Researcher: The target is a bacterial phosphoesterase: MKVGVISDTHGLLRPEALAALAGCERIIHGGDIGSSGILEQLASIAPLHVVRGNNDLDADWAGYLADSLQFDLCGWQVLLVHDIADVPAALDPGVKVVITGHSHKPGIEWRGERLYMNPGSAGRRRFKLPVTLGLLEVSAGSIEPRIVSLLE

The starting minibinder is: GLREQLREAAEFFLEIRKDASVKIPYGDYTLIVAAKWLKNGDVLLFAKLEEVGKKIAKDVRVFYVKPEDLIEIAISISEMVQ

This is the structural model for those sequences.
Amino acid sequence: MKVGVISDTHGLLRPEALAALAGCERIIHGGDIGSSGILEQLASIAPLHVVRGNNDLDADWAGYLADSLQFDLCGWQVLLVHDIADVPAALDPGVKVVITGHSHKPGIEWRGERLYMNPGSAGRRRFKLPVTLGLLEVSAGSIEPRIVSLLE
Amino acid sequence: GLREQLREAAEFFLEIRKDASVKIPYGDYTLIVAAKWLKNGDVLLFAKLEEVGKKIAKDVRVFYVKPEDLIEIAISISEMVQ
Repeated sequence: MKVGVISDTHGLLRPEALAALAGCERIIHGGDIGSSGILEQLASIAPLHVVRGNNDLDADWAGYLADSLQFDLCGWQVLLVHDIADVPAALDPGVKVVITGHSHKPGIEWRGERLYMNPGSAGRRRFKLPVTLGLLEVSAGSIEPRIVSLLE
Repeated sequence: GLREQLREAAEFFLEIRKDASVKIPYGDYTLIVAAKWLKNGDVLLFAKLEEVGKKIAKDVRVFYVKPEDLIEIAISISEMVQ
């Protein structure tokens, strides 16, 4: 299963992001979406799992979303939350994938058997941070993450 | 059952054709399903699965749905409670 992981779009969904997400069977958005138009475009590609970020709370659609999710993805328990600071200190040991955003800093880290992934920001470039999203290749036996640069 | 309640929710959304939500209790969960009608007549369909007494939601999904497919896609939301 090819899974797109995108975050911190802040109202901008780039053509390069749409191209990178082509063929995904699921999309995960880590929050700070910025507009319902982005939800429309992403959901048109594939079923969308989504949390809201700190900049989404005043939107008319915010009440239909949650601040954090723990859901199943091909037998893997995934925690999705916008800010890594909000990950519970006593995290359920069954959670094998933690996806966050907020910092705009893309990263992949294994802490034991648990994957921590931030796809970075797919929106406007900020300071010297790259413009990125993530991809996951998921099966019952493996999760293979990578970060994709959307600009150069 | 849950599939029939989801069908009824979709039929309600098609009847009123205005932004609306319904709550469907299901065991230890509450499923909140909402329709946001777009200018072109299509629908953003939101599904939020919450476990009673838990802070972390079980799932949230968003679907882009044409009106002719709304009942079918709404019924498929039953898969979230597997």

Modeller: All structures and binding outcomes here come from computed models of the complex, not from measurements.

Researcher: What does the binder swap D59Q do? Asp59, in strand 4, hydrogen-bonds to the target's His49.

Modeller: Predicted affinity falls. Gln59 only grazes the target's Leu69, and the lost hydrogen bond or lost charge may be responsible.

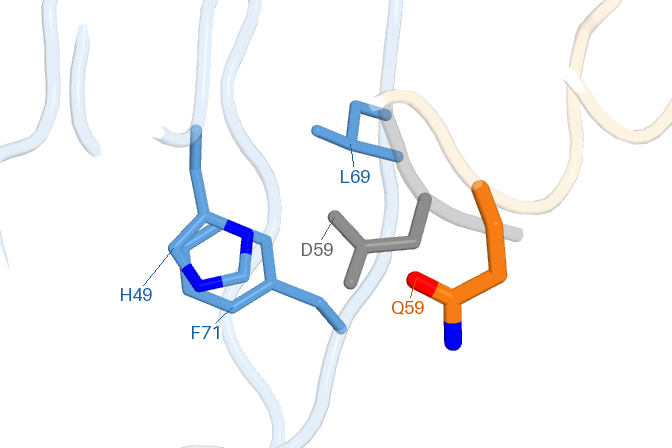
D59Q is shown near the target's His49, Leu69 and Phe71, with the old side chain gray, the new one orange and target residues blue. Throughout, dashed lines are the polar contacts of just the one model drawn; a bond that most other predictions lack is treated as absent in the text.

Researcher: And D59N with L38Y? Leu38, in strand 2, rests against the target's Glu40.

Modeller: This variant underperforms the starting design in silico. Asn59 keeps the His49 bond and Tyr38 still meets Glu40. Aspartate's charge may matter, but the tyrosine could equally be at fault.

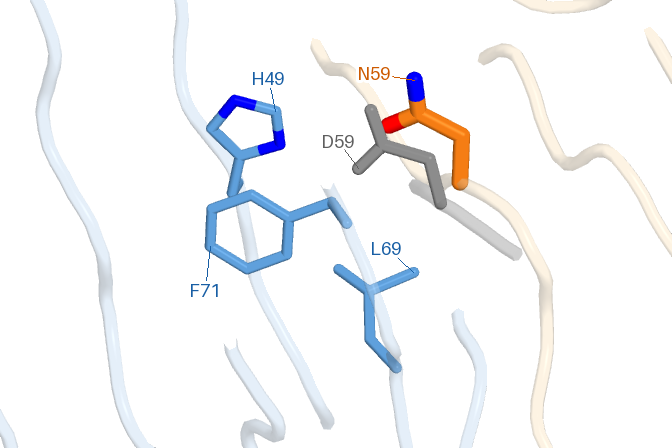
D59N is shown with the target's His49, Leu69 and Phe71.

Researcher: F46M changes a strand 3 residue lying against the target's Leu39, Trp61, Tyr64 and Leu65.

Modeller: It is inferior by the score. Met46 merely brushes Trp61 and Tyr64, and the binder's Lys36 loses its salt bridge to the target's Asp60. A flexible chain probably fills this hydrophobic patch less well than a ring.

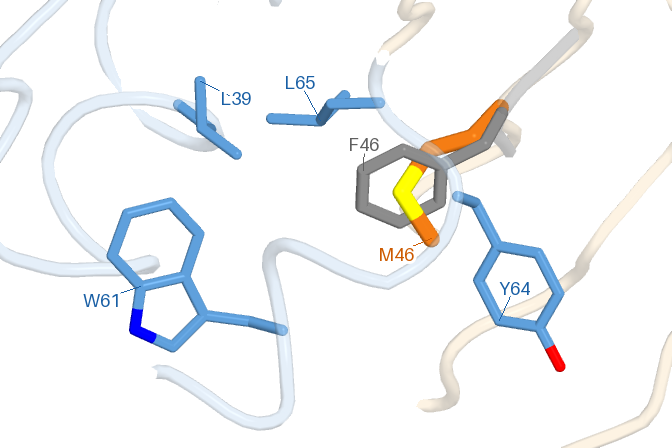
F46M is shown with the target's Leu39, Trp61, Tyr64 and Leu65.

Researcher: What about V62L with F63L, in strand 4? Val62 touches the target's Leu48 and pairs with its backbone, while Phe63 grazes the target's Ala43.

Modeller: Predicted affinity drops. Leu62 keeps the pairing and also reaches the target's Leu39 and Val50, and Leu63 meets its Pro47. These added contacts don't explain the decline.

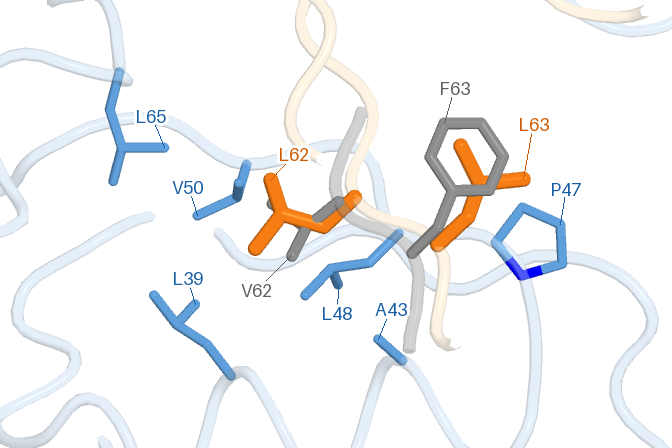
V62L and F63L are shown with the target's Leu39, Ala43, Pro47, Leu48, Val50 and Leu65.

Researcher: A34S and L38F are both in strand 2, where Ala34 touches the target's Tyr64 and Leu38 its Glu40.

Modeller: The pair underperforms in silico. Both keep their partners, but the binder's Lys48 leaves the target's Tyr64 and its Ile56 leaves the target's Ser68. The fit may have shifted, through either swap.

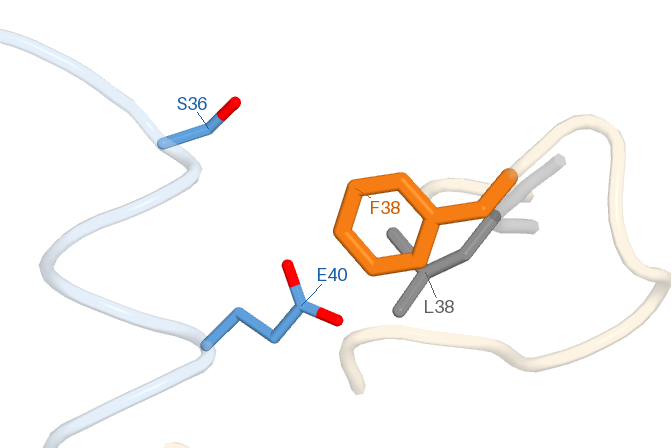
L38F is shown with the target's Ser36 and Glu40.

Researcher: And A57L? Ala57, in strand 4, makes backbone hydrogen bonds with the target's Ser68 and Gln70.

Modeller: That is inferior by the score. Leu57 reaches the target's Ala66, but the Ser68 bond disappears, as does the salt bridge from the binder's Lys36. Extra bulk probably disturbs the strand pairing.

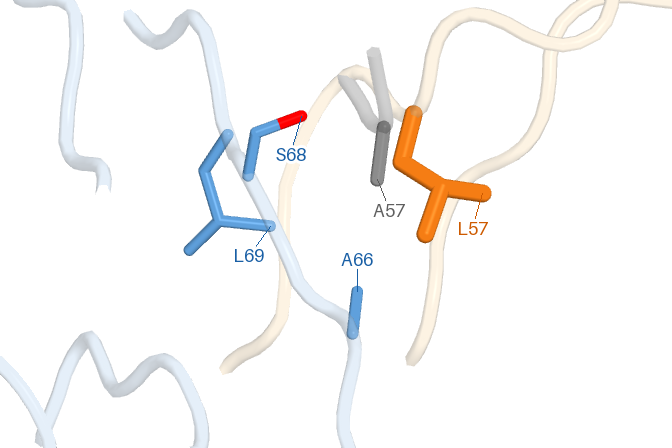
A57L is shown with the target's Ala66, Ser68 and Leu69.

Researcher: In strand 3, Lys48 hydrogen-bonds to the backbone of the target's Gly63 and Leu65 and touches its Tyr64 and Leu65. How does K48I fare?

Modeller: Predicted affinity falls. Ile48 retains only the Tyr64 contact, and its side chain cannot donate hydrogen bonds, which likely explains the loss.

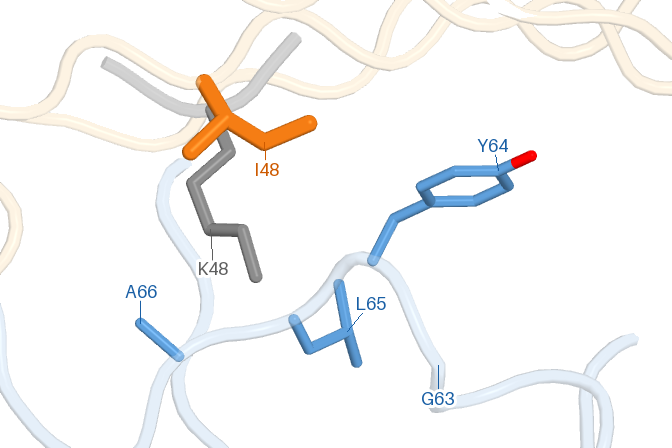
K48I is shown with the target's Gly63, Tyr64, Leu65 and Ala66.

Researcher: What of A34L with L44A? Ala34 touches the target's Tyr64, and Leu44, in strand 3, its Leu39 and Glu40.

Modeller: The variant is far inferior by the score, with no reliable binding arrangement. Crowding at position 34 or a cavity at 44 could be responsible.

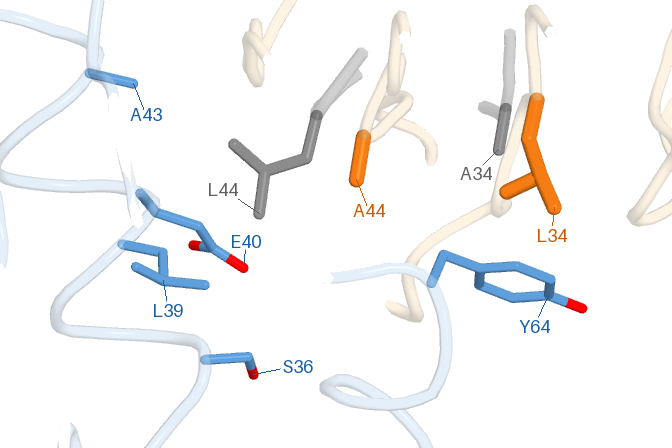
L44A and A34L are shown with the target's Ser36, Leu39, Glu40, Ala43 and Tyr64.

Researcher: V60N and Y64K alter strand 4. Val60 touches the target's Leu65 and Leu69, and the binder's Tyr64 touches the target's Glu40, Ala43 and Ser44.

Modeller: Predicted affinity rises, making this the best design so far. Asn60 keeps both leucine contacts, pairs with the backbone of the target's Val50 and hydrogen-bonds to that of its Tyr64 and Ala66. Lys64 forms a salt bridge with Glu40. Either swap could supply the gain.

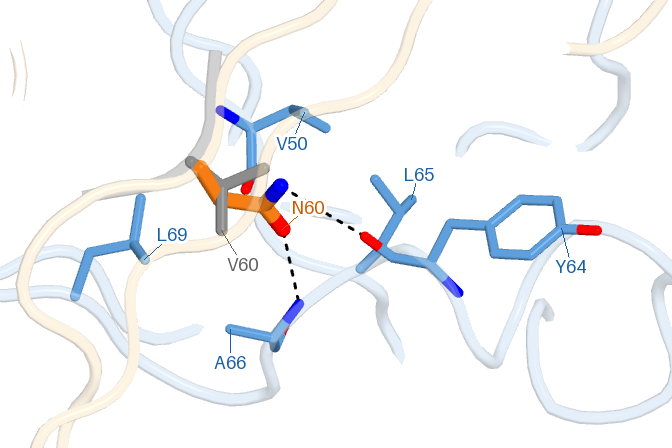
V60N is shown with the target's Val50, Tyr64, Leu65, Ala66 and Leu69.

Researcher: On that design, what about A34G with V62L? Ala34 meets the target's Tyr64, and Val62 its Leu48.

Modeller: It underperforms badly in silico, and no placement is trustworthy. Glycine may loosen strand 2, or leucine may crowd the interface.

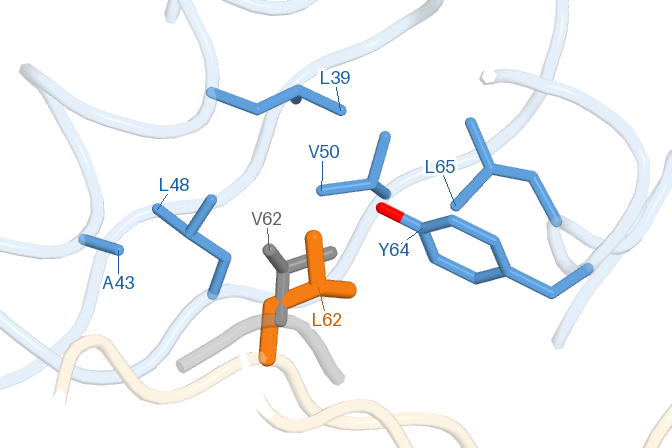
V62L is shown with the target's Leu39, Ala43, Leu48, Val50, Tyr64 and Leu65.

Researcher: And V62L with I56Y? Ile56, in a loop, nestles against the target's Ser68, Leu69, Gln70 and Leu79.

Modeller: Predicted affinity falls sharply, again without a dependable complex. Tyrosine may be too large here. Every variant with Leu62 has lost ground, though that swap never appears alone.

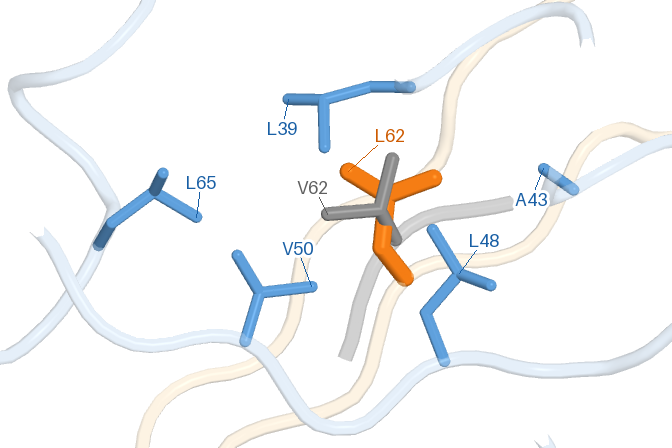
V62L is shown with the target's Leu39, Ala43, Leu48, Val50 and Leu65.

Researcher: K36Y replaces a strand 2 lysine that touches the target's Ser36 and forms a salt bridge with its Asp60.

Modeller: It is superior by the score and becomes the best design so far. Tyr36 keeps Ser36, hydrogen-bonds to Asp60 and lies against the target's Trp61. The ring seems to add packing while preserving a polar link.

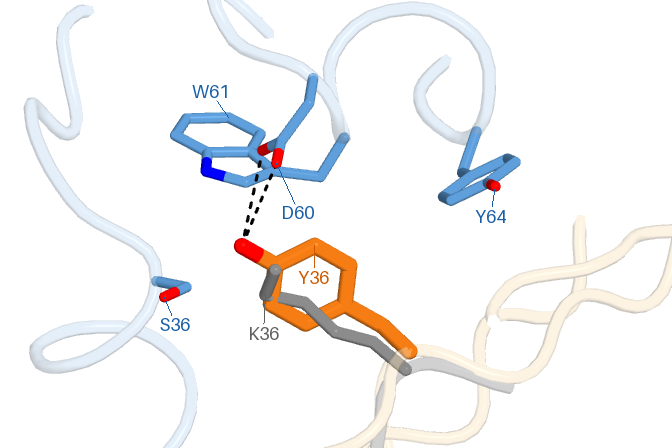
K36Y is shown with the target's Ser36, Asp60, Trp61 and Tyr64.

Researcher: Leu44 now touches the target's Ser36, Leu39 and Glu40. What does L44R do?

Modeller: Predicted affinity plunges, and the binder finds no convincing position. Despite the nearby glutamate, a long charged chain probably suits the spot beside Leu39 poorly.

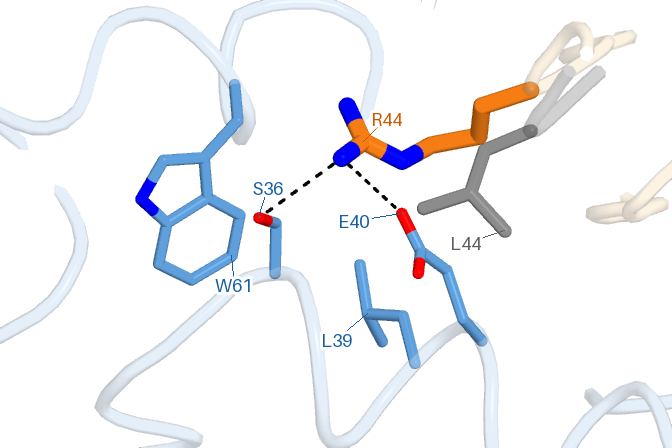
L44R is shown with the target's Ser36, Leu39, Glu40 and Trp61.

Researcher: What about I56W with R61I? Ile56 sits against the target's Ser68, Leu69, Gln70 and Leu79. Arg61, in strand 4, touches the target's His49, near its like-charged Arg26.

Modeller: This underperforms in silico. Trp56 only skims Ser68, and Ile61 meets the target's Pro47 instead of His49. Lost loop packing may outweigh any relief from repulsion.

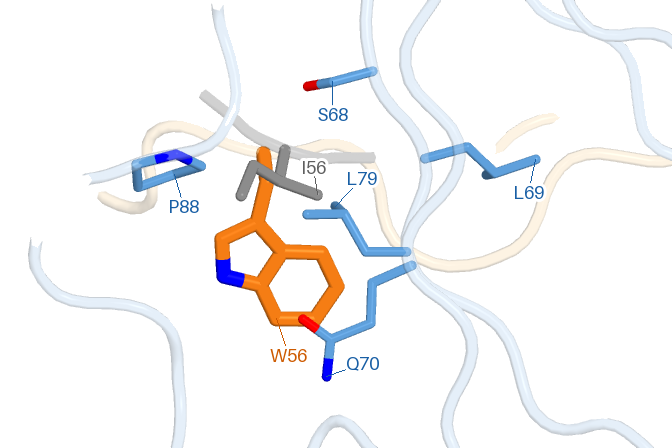
I56W is shown with the target's Ser68, Leu69, Gln70, Leu79 and Pro88.

Researcher: And Y36S with K48I? Tyr36 engages the target's Ser36, Asp60 and Trp61, while Lys48 bonds to its Gly63 backbone and touches its Ala66.

Modeller: The variant is much inferior by the score. The binder's Ser36 makes no lasting contact, and Ile48 touches just the target's Leu65. Both lost anchors plausibly contribute.

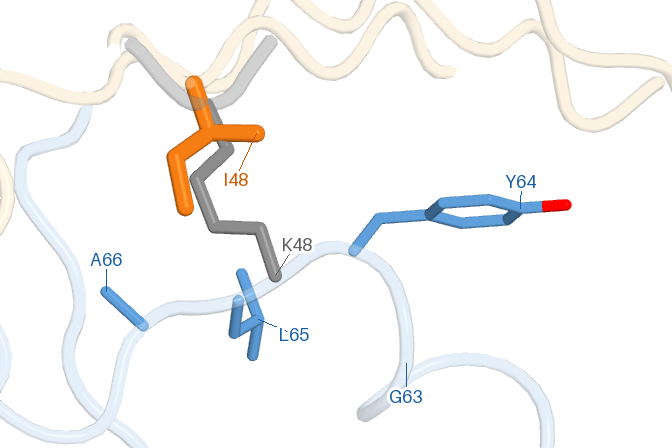
K48I is shown with the target's Gly63, Tyr64, Leu65 and Ala66.

Researcher: L44V shortens the leucine that meets the target's Ser36, Leu39 and Glu40.

Modeller: Predicted affinity falls steeply. Val44 touches only Glu40, and the binder's Lys64 loses its salt bridge. Hydrophobicity alone seems insufficient without the reach to meet Leu39.

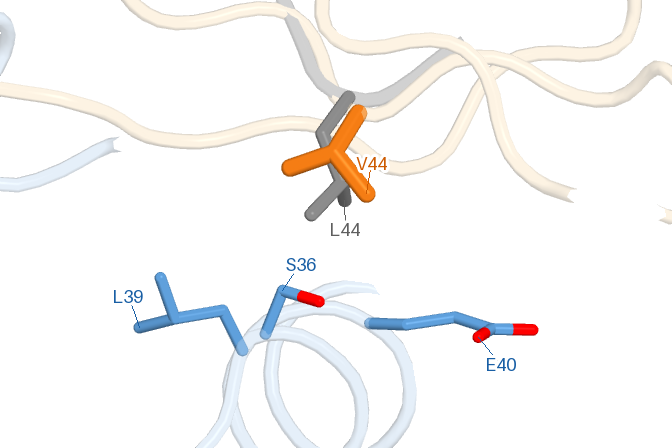
L44V is shown with the target's Ser36, Leu39 and Glu40.

Researcher: What about I32T with R61L? Ile32, in strand 2, has no stable target contact, and Arg61 lies on the target's His49 near its Arg26.

Modeller: It outperforms the best design so far in silico and takes its place. Leu61 keeps His49 without the charge repulsion, and the binder's Val62, Phe63 and Lys64 gain contacts with the target's Val50, Pro47 and Ser44, respectively. Thr32 stays off the interface, so R61L is the likelier cause, though it isn't isolated.

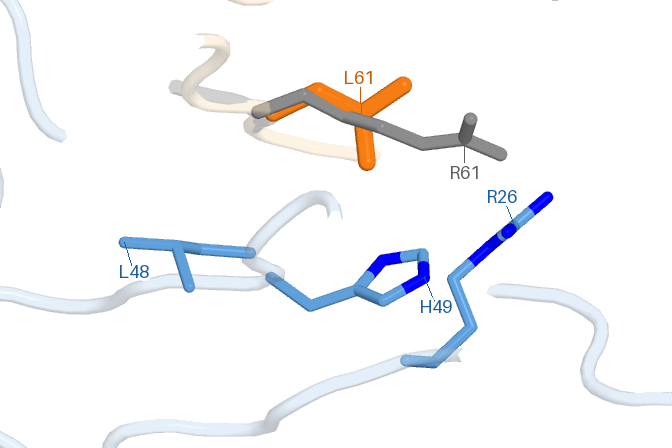
R61L is shown with the target's Arg26, Leu48 and His49.

Researcher: And L44A with V62A? Leu44 touches the target's Leu39, while Val62 pairs with its Leu48 and touches Leu48 and Val50.

Modeller: It underperforms heavily in silico, leaving no credible arrangement. Trimming both probably hollows out the hydrophobic contact.

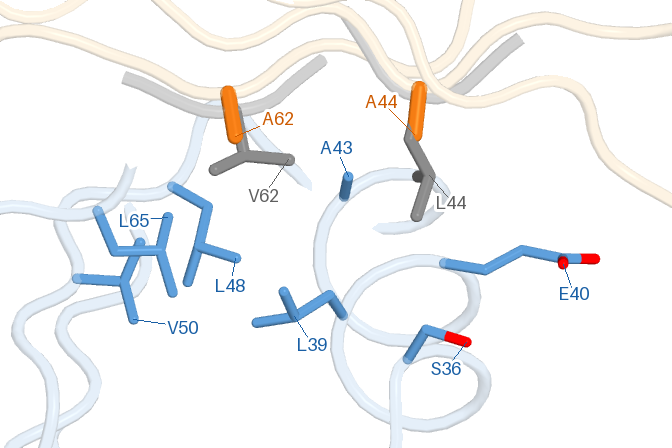
V62A and L44A are shown with the target's Ser36, Leu39, Glu40, Ala43, Leu48, Val50 and Leu65.

Researcher: What of N60V with I73T? Asn60 bonds to the backbone of the target's Val50, Tyr64 and Ala66 and touches its Leu65 and Leu69. Ile73, in helix 2, has no steady partner on the target.

Modeller: Predicted affinity is essentially unchanged, so neither swap is kept. Val60 retains the Val50 pairing and leucine contacts, while Thr73 stays away from the target. Asparagine's extra hydrogen bonds appear dispensable.

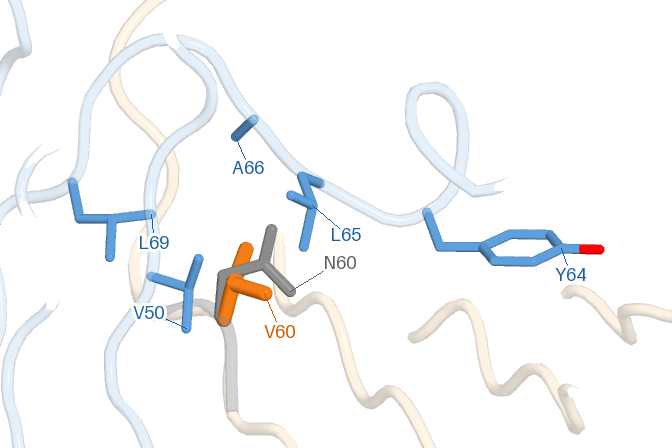
N60V is shown with the target's Val50, Tyr64, Leu65, Ala66 and Leu69.

Researcher: Which design is best overall?

Modeller: The one carrying I32T, K36Y, V60N, R61L and Y64K, far superior to the start by the score, with a confidently modelled interface: GLREQLREAAEFFLEIRKDASVKIPYGDYTLTVAAYWLKNGDVLLFAKLEEVGKKIAKDNLVFKVKPEDLIEIAISISEMVQ

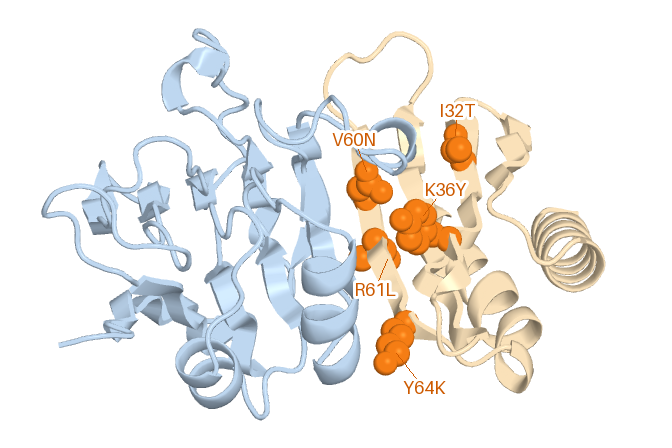
The final complex is shown with the target pale blue, the binder pale orange and side chains differing from the start as orange spheres.

Researcher: What does this target want from a binder?

Modeller: The predictions favor backbone pairing from binder positions 57, 60 and 62 to the target's Ser68, Gln70, Val50 and Leu48, with small Ala57, asparagine or valine at 60, and probably valine at 62. They favor hydrophobic support from the binder's Leu44 and Phe46 around the target's Leu39, and from Ile56 beside its Leu69 and Leu79.

Among polar contacts, they favor the binder's Tyr36 at the target's Asp60 and Trp61, Lys48 at its Gly63 backbone, and Asp59 at its His49. Evidence from paired swaps also points to lysine at 64, facing the target's Glu40, and leucine at 61, avoiding repulsion from its Arg26.

Above all, the predictions argue against shortening or charging the binder's Leu44. They also discourage losing the ring at 46, removing the hydrogen-bond donor at 48 or adding bulk at 57 and, less certainly, placing large aromatics at 56 or resizing 34 and 62.